Substitutions in a minibinder against a flavodoxin-like protein

The starting design is a 65-residue minibinder whose three helices lie against a flavodoxin-like domain-containing protein from Lactobacillus selangorensis.

Target sequence: MVAIVYFSHAKENLYRNSVRNLIQGNTAIMAAKIAQQLHATSTEIIPVRPYPANYQQTLTVTKNELDQKRFPDIKPIKIDFHKEKNLFLGFPNWWSTIPRPVATFLKSQSLENVHIYPFCTHEGSQFGYSRKDIQLLAPNAVIHQGLPIRGVCVGQADQAIQNWLSTINL

Starting binder: MTREEKIALSFKMFKKLGVPPNMALASYFLYSAEKNPDATEKELKKLFKRAYKEWKEEIEEEENQ

Modelled complex:
């Protein structure tokens, strides 16, 4: 039994060195593939105030949130982490760390003895500071190595996911 | 330098190098800079230029494959 929780931003995203409009965000694609292989469902972290569709506007908003250490409101997530002790946590790497809605999620939960398996989408930065920031927000959780994947590779990620999941003793 | 100061430096370097601001390159620079916590601003500027070169080369390799 596992929980899969993720944040994803569709619309304008960096694709290699240019901006493309995505119908589905890269992290959402990863979450769907992981859910399929685990025969589980996924839960999206949804900010109450959506991020802009425009890439440069998103850079500005997300930089300001990070600089101010904000916890933007998210729609409620009802998972009982006293029962569920395995959490797959997905996010794009934003400014070398977790997006602030993920920080809100982590702050809102009692994650004592929860095993967190992060997965992130990135364009070269891998996890960056994200695992350290997750540990700071969930000090009593066990943060695993996780799976970083480049956004341009998510369409072909099934084997990487399968290999990664085979290393996890659930 | 703090993480906030390194992000600000990235924006200065985007202007200096004529590169449109992007979160991926800034994130790659920050990831590379983590291993040099006592680096001076001058050393971080050199690290940014190296990170930009490496990041750009990885993209070009992916486009050719």
């Amino acid at each position: 039994m596992v929980a899969i929780v993720y944040f994803s931003h569709a619309k304008e995203n960096l694709y290699r060195n240019s901006v493309r409009n995505l119908i589905q965000g890269n992290t959402a694609i990863m979450a769907a593939k992981i859910a399929q292989q685990l025969h589980a469902t996924s839960t999206e972290i949804i900010p109450v105030r959506p991020y802009p569709a425009n890439y440069q506007q998103t850079l500005t908003v997300t930089k300001n949130e990070l600089d101010q250490k904000r916890f933007p409101d998210i729609k409620p997530i009802k998972i009982d982490f006293h029962k569920e002790k395995n959490l797959f946590l997905g996010f794009p790497n934003w400014w070398s760390t977790i997006p602030r809605p993920v920080a809100t999620f982590l702050k809102s939960q009692s994650l004592e003895n929860v095993h967190i398996y992060p997965f992130c989408t990135h364009e070269g930065s891998q996890f960056g500071y994200s695992r350290k920031d997750i540990q700071l927000l969930a000090p009593n959780a066990v943060i695993h190595q996780g799976l970083p994947i480049r956004g341009v590779c998510v369409g072909q990620a099934d084997q990487a996911i399968q290999n990664w999941l085979s290393t996890i003793n659930l | 330098m703090t993480r906030e100061e390194k992000i600000a430096l990235s924006f200065k370097m985007f202007k200096k190098l004529g590169v449109p601001p992007n979160m991926a390159l800034a994130s790659y620079f920050l990831y590379s800079a983590e291993k040099n916590p006592d680096a001076t601003e001058k050393e971080l500027k050199k690290l940014f230029k190296r990170a930009y070169k490496e990041w750009k080369e990885e993209i070009e390799e992916e486009e050719n494959q």

Helix 1 meets target K63, W95 and D133. Helix 2 runs from target L59 past W95 and S96 to Y129, and helix 3 reaches target R16, N17 and R150. Nothing here is measured: structures and outcomes alike are computed. Each round modifies the best design so far and is compared with it. Substitutions always refer to the binder.

Round 1. Q: In helix 1, I7 and F11 both rest on target K63 and W95. What's the likely effect of I7L/F11Y? A: Likely a gain in binding, and both are carried forward. L7 and Y11 keep the same partners, while binder N22 leaves target L14 and Y55. They may fit the tryptophan ring and lysine stem better, but the contacts do not show why.

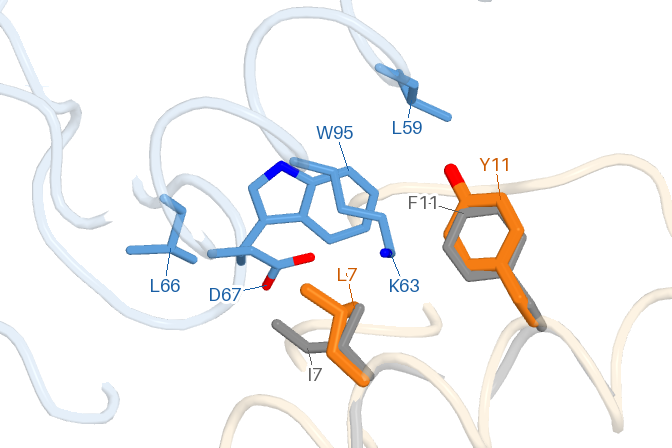
I7L/F11Y near target K63 and W95, with old side chains gray, new ones orange and target residues blue. Each close-up shows one of several predicted models, with close polar atoms joined by dashes; only those that persist from model to model count as bonds in the text.

Round 2. Q: E4 sits against target D67, a like charge, and E63 in helix 3 grazes target R16 and N17. Keep or cut E4M/E63L? A: Cut; predicted binding worsens. M4 touches target L66 and D67, and L63 only brushes R16. Removing the apparent repulsion should help, so the contacts leave this loss unexplained.

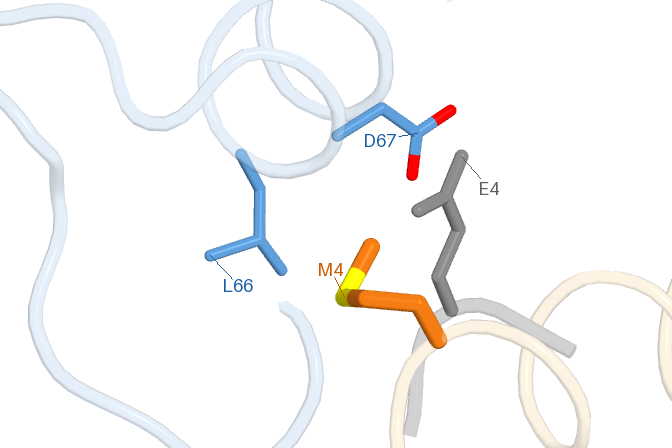
E4M beside target L66 and D67.

Round 3. Q: In helix 2, Y31 now lies on target S125 and Q126, while E34 touches Y129 and forms a salt bridge with K132. How does Y31H/E34Q affect the bound state? A: It is predicted to be destabilised. H31 retains only S125, and binder S27 loses its backbone hydrogen bond to target S96. Neutral Q34 keeps Y129 but gives up the salt bridge, a plausible cost.

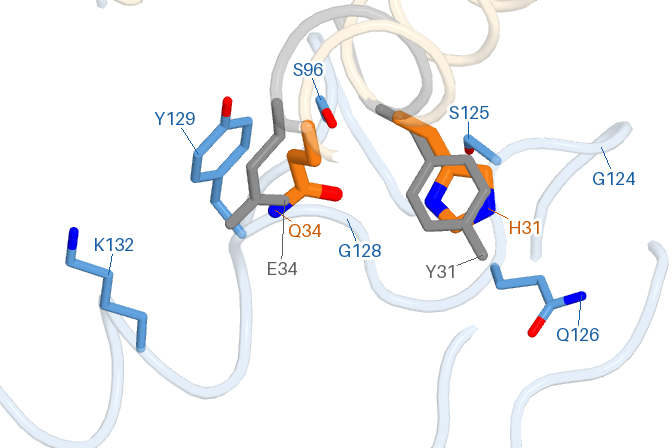
Y31H/E34Q with target S125, Q126, Y129 and K132.

Round 4. Q: Loop residue N22 skims target L14, Y55 and L59; Y31 rests on S125 and Q126. Is binding diminished in the N22I/Y31Q variant? A: Yes, greatly, in the prediction. I22 remains peripheral and Q31 hydrogen-bonds to target S96. Binder S27 loses its packing on W95 and backbone bond to S96, perhaps reflecting a poorer fit of helix 2.

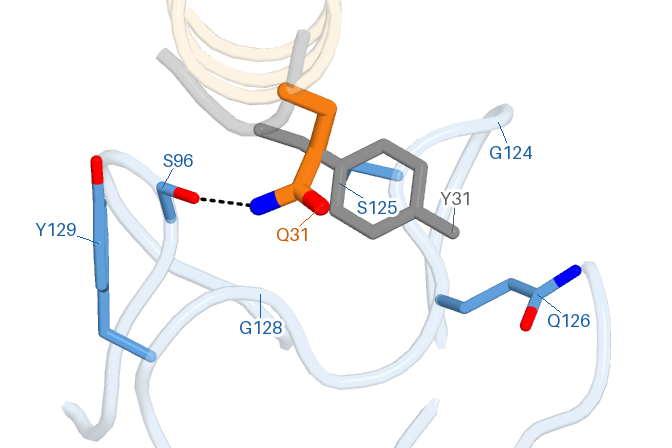
Y31Q near target S96, S125 and Q126.

Round 5. Q: R3 in helix 1 and E34 both touch target Y129, and they pair with D133 and K132 respectively. What's the likely effect of R3T/E34K? A: Likely a large loss in binding, with no reliable pose. Threonine cannot replace arginine's salt bridge, and K34 would face another lysine, so charge mismatch may be responsible.

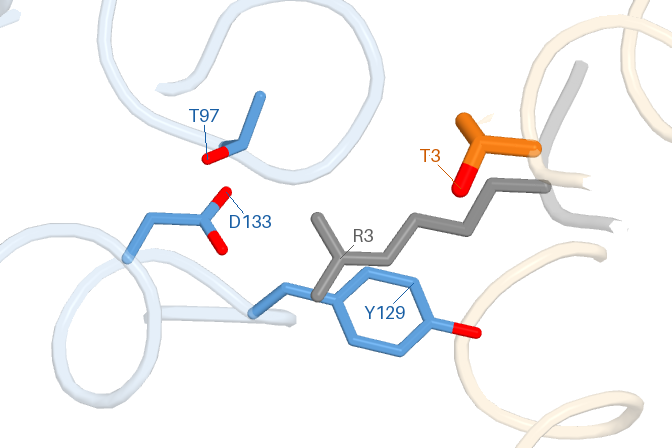
R3T laid onto the earlier design's pose, with target Y129 and D133.

Round 6. Q: R3 pairs with target D133, E4 adjoins D67, and E62 in helix 3 pairs with R150. Keep or cut R3Y/E4T/E62K? A: Cut; predicted binding worsens sharply. Y3 touches target L66 and Y129 and hydrogen-bonds to the W95 backbone. T4 has no lasting contact, and K62 lies against positive R16. Two lost salt bridges probably outweigh the additions.

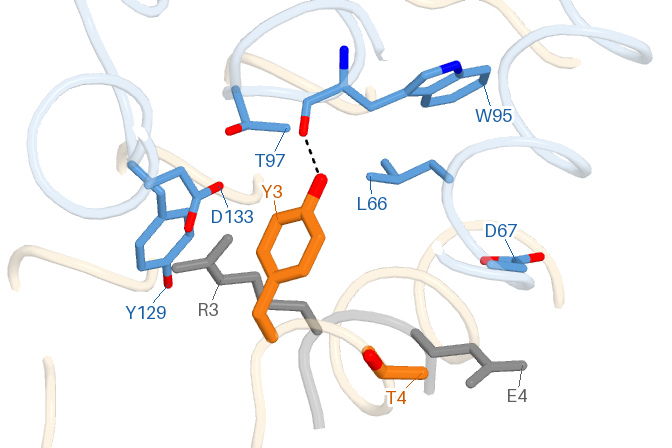
R3Y/E4T with target L66, D67, W95, Y129 and D133.

Round 7. Q: Y31 covers target S125 and Q126, and E63 is at the edge of R16 and N17. How does Y31W/E63L affect the bound state? A: It is predicted to be essentially unaltered, and neither is retained. W31 adds target G128, and L63 rests on R16. This loop apparently has room for a larger ring without clearly rewarding it.

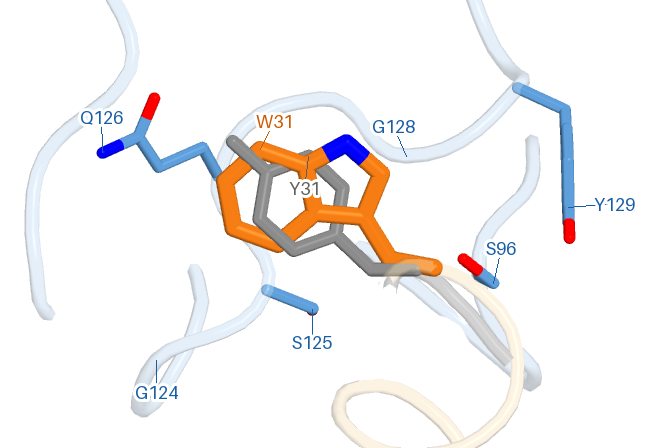
Y31W along target S125, Q126 and G128.

Round 8. Q: L7 leans on target K63 and W95, and E58 in helix 3 pairs with R150. Is binding diminished in the L7D/E58D variant? A: Yes, predicted binding falls steeply, and no dependable pose emerges. Putting a charge against tryptophan in place of leucine is the likelier cause, since D58 preserves its charge.

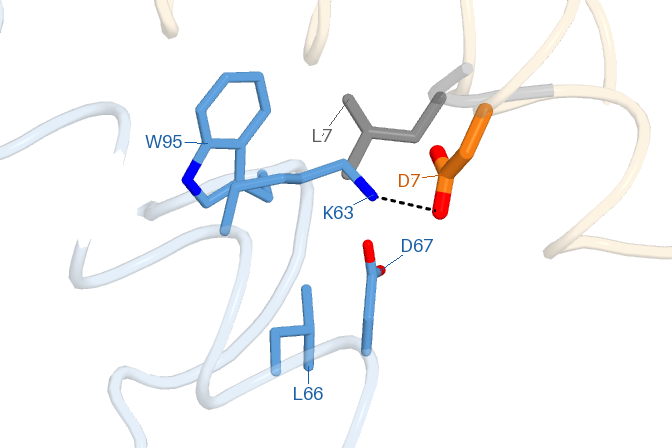
L7D near target K63 and W95.

Round 9. Q: Y11 contacts target K63 and W95; E34 contacts Y129 and K132. What's the likely effect of Y11W/E34L? A: Likely a loss in binding. W11 additionally reaches target L59, and L34 lies on G128 and Y129. The extra packing may not repay the missing K132 salt bridge.

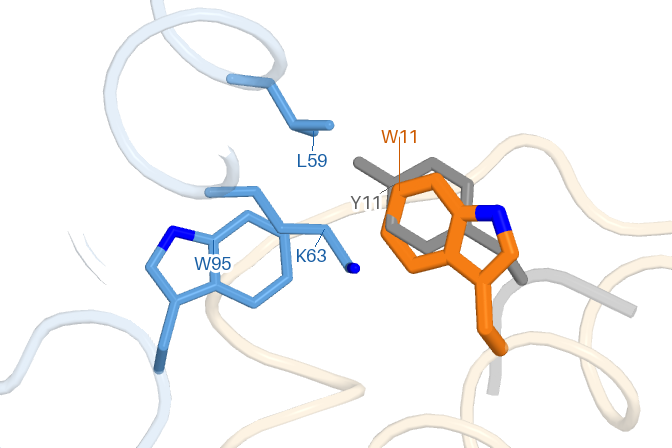
Y11W with target L59, K63 and W95.

Round 10. Q: R3 holds target Y129 and D133, E4 adjoins D67, and loop residue P21 makes a backbone hydrogen bond to Q56. Keep or cut R3Q/E4D/P21T? A: Cut; predicted binding is far weaker. Q3 makes no steady contact, D4 still faces a like charge, and T21 bonds to target Y55 instead and touches L59. Losing the arginine is again a suspect, as is losing proline's rigidity.

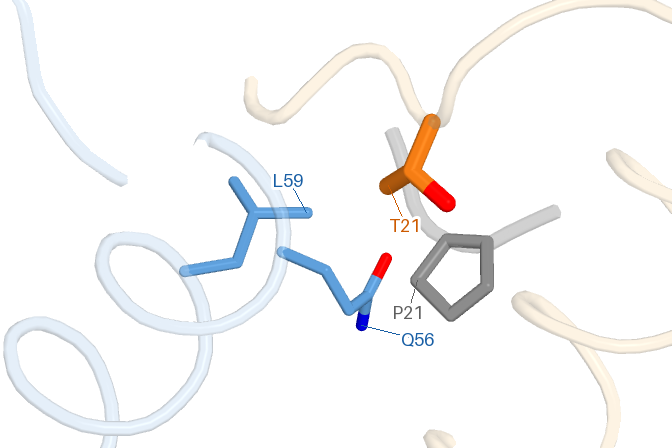
P21T near target Q56 and L59.

Round 11. Q: M23 in helix 2 nestles against target L59, W94 and W95, with a backbone bond to Y55. Y31 touches S125 and Q126, and E63 grazes R16 and N17. How does M23L/Y31L/E63K affect the bound state? A: It is predicted to be strongly destabilised. L23 keeps methionine's partners, L31 shifts to target G128, and K63 stays marginal. Branched leucine may fit less well than flexible methionine, though the contacts single out no cause.

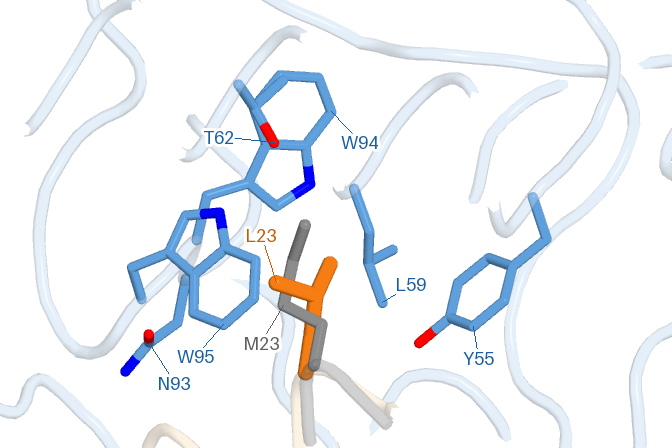
M23L among target Y55, L59, W94 and W95.

Round 12. Q: Y31 lies on target S125 and Q126, while K35 in helix 2 has no steady target contact. Is binding diminished in the Y31T/K35E variant? A: No; it is predicted to be enhanced, and both are carried forward. T31 hydrogen-bonds to target S96 and touches G128, as binder S27 loses its backbone bond to S96. E35 remains out of contact. Q31 also bonded to S96, so threonine's compactness or the charge change at 35 may matter more than that bond.

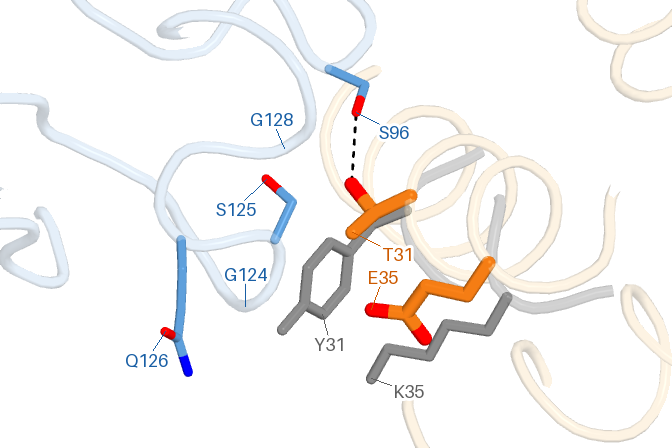
Y31T/K35E with target S96, S125, Q126 and G128.

Round 13. Q: A26 in helix 2 touches target W95, L44 in helix 3 has no regular partner, and E58 pairs with R150. What's the likely effect of A26G/L44Q/E58S? A: Likely a gain in binding, and all three are carried forward. G26 only grazes W95, Q44 stays clear, and S58 gives up the salt bridge. Binder M23 gains target T62, and N22 regains Y55. The smaller residue at 26 may let helix 2 settle differently, but no substitution is isolated.

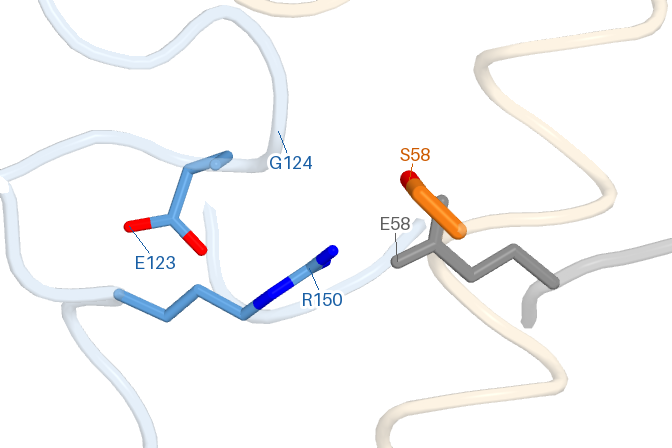
E58S near target E123 and R150.

Round 14. Q: Y28 in helix 2 rests on target G124 and hydrogen-bonds to its backbone. S58 skims E123 and R150, and E63 skims R16. Keep or cut Y28H/S58D/E63K? A: Indifferent; predicted binding is about flat, so the design stands. H28 loses the hydrogen bond, D58 restores a salt bridge to R150, and K63 remains marginal. These effects may cancel, or each may be small.

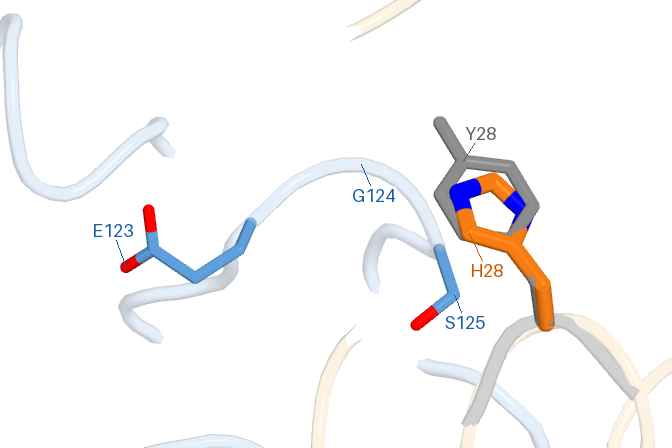
Y28H beside target G124 and S125.

Round 15. Q: G26 sits lightly by target W95, and I59 in helix 3 lies on R16 and N17. How does G26K/I59M affect the bound state? A: It is predicted to be severely destabilised, with no trustworthy pose. A long, charged lysine probably crowds W95 where alanine and glycine fit, although M59 could contribute.

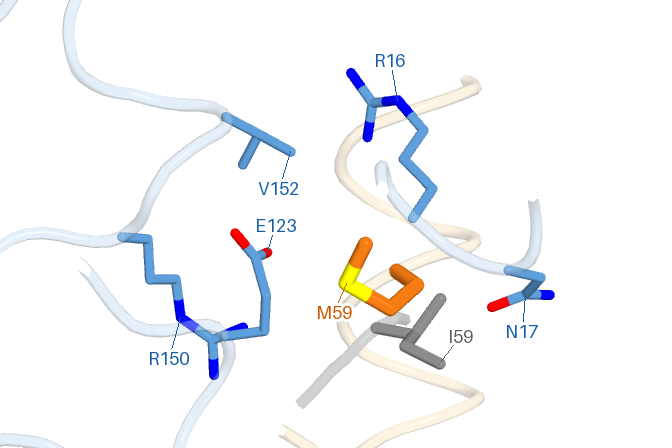
I59M near target R16 and N17.

Round 16. Q: A24 in helix 2 touches target E123, E34 holds Y129 and K132, and W55 in helix 3 rests on N17. Is binding diminished in the A24F/E34L/W55V variant? A: Yes, predicted binding drops sharply. F24 adds target L14, but L34 loses the salt bridge and V55 loses steady contact. Those losses, or crowding from F24, could explain it.

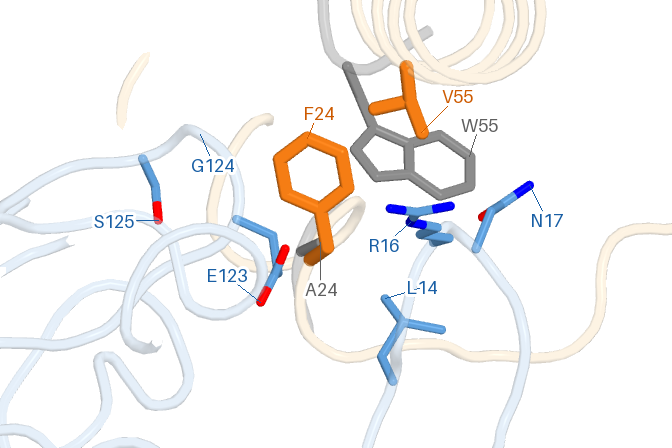
A24F/W55V with target L14, N17 and E123.

The overall best design comes from round 13 and carries I7L/F11Y/A26G/Y31T/K35E/L44Q/E58S. Its interface is modelled with confidence, and its predicted binding is far better than at the start.

Final binder: MTREEKLALSYKMFKKLGVPPNMALGSYFLTSAEENPDATEKEQKKLFKRAYKEWKESIEEEENQ

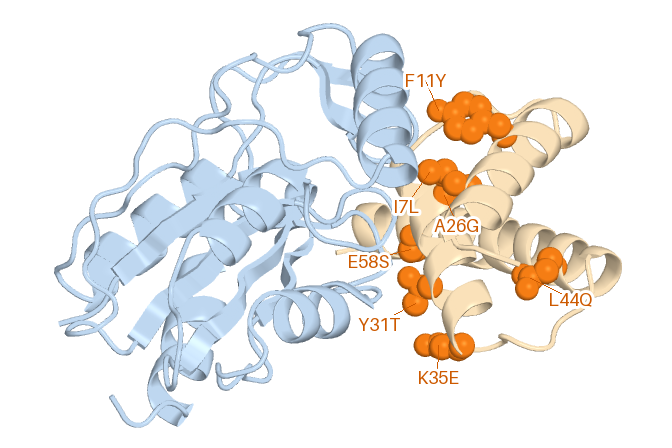
The final complex, with the target pale blue, the binder pale orange and side chains that differ from the start as orange spheres.

Since substitutions always came in groups, preferences at single positions are inferences. Around target W95, the predictions favor nonpolar and aromatic packing from binder L7, Y11, M23 and L30, with a very small residue at 26. Along target S96 and G124 to G128, they favor hydrogen-bonding side chains: binder S27, Y28 and a compact T31.

On the flanks, they favor binder R3 opposite target D133, E34 opposite K132 and E62 opposite R150, with bulky W55 and I59 over the R16–N17 loop. A salt bridge from binder position 58 appears dispensable. Every variant replacing R3 or E34 is predicted to bind worse, as is every one replacing E4, despite its like-charged neighbour. The predictions argue against trading the flanking salt bridges for extra packing, and against a charge at 7 or a long side chain at 26 beside target W95.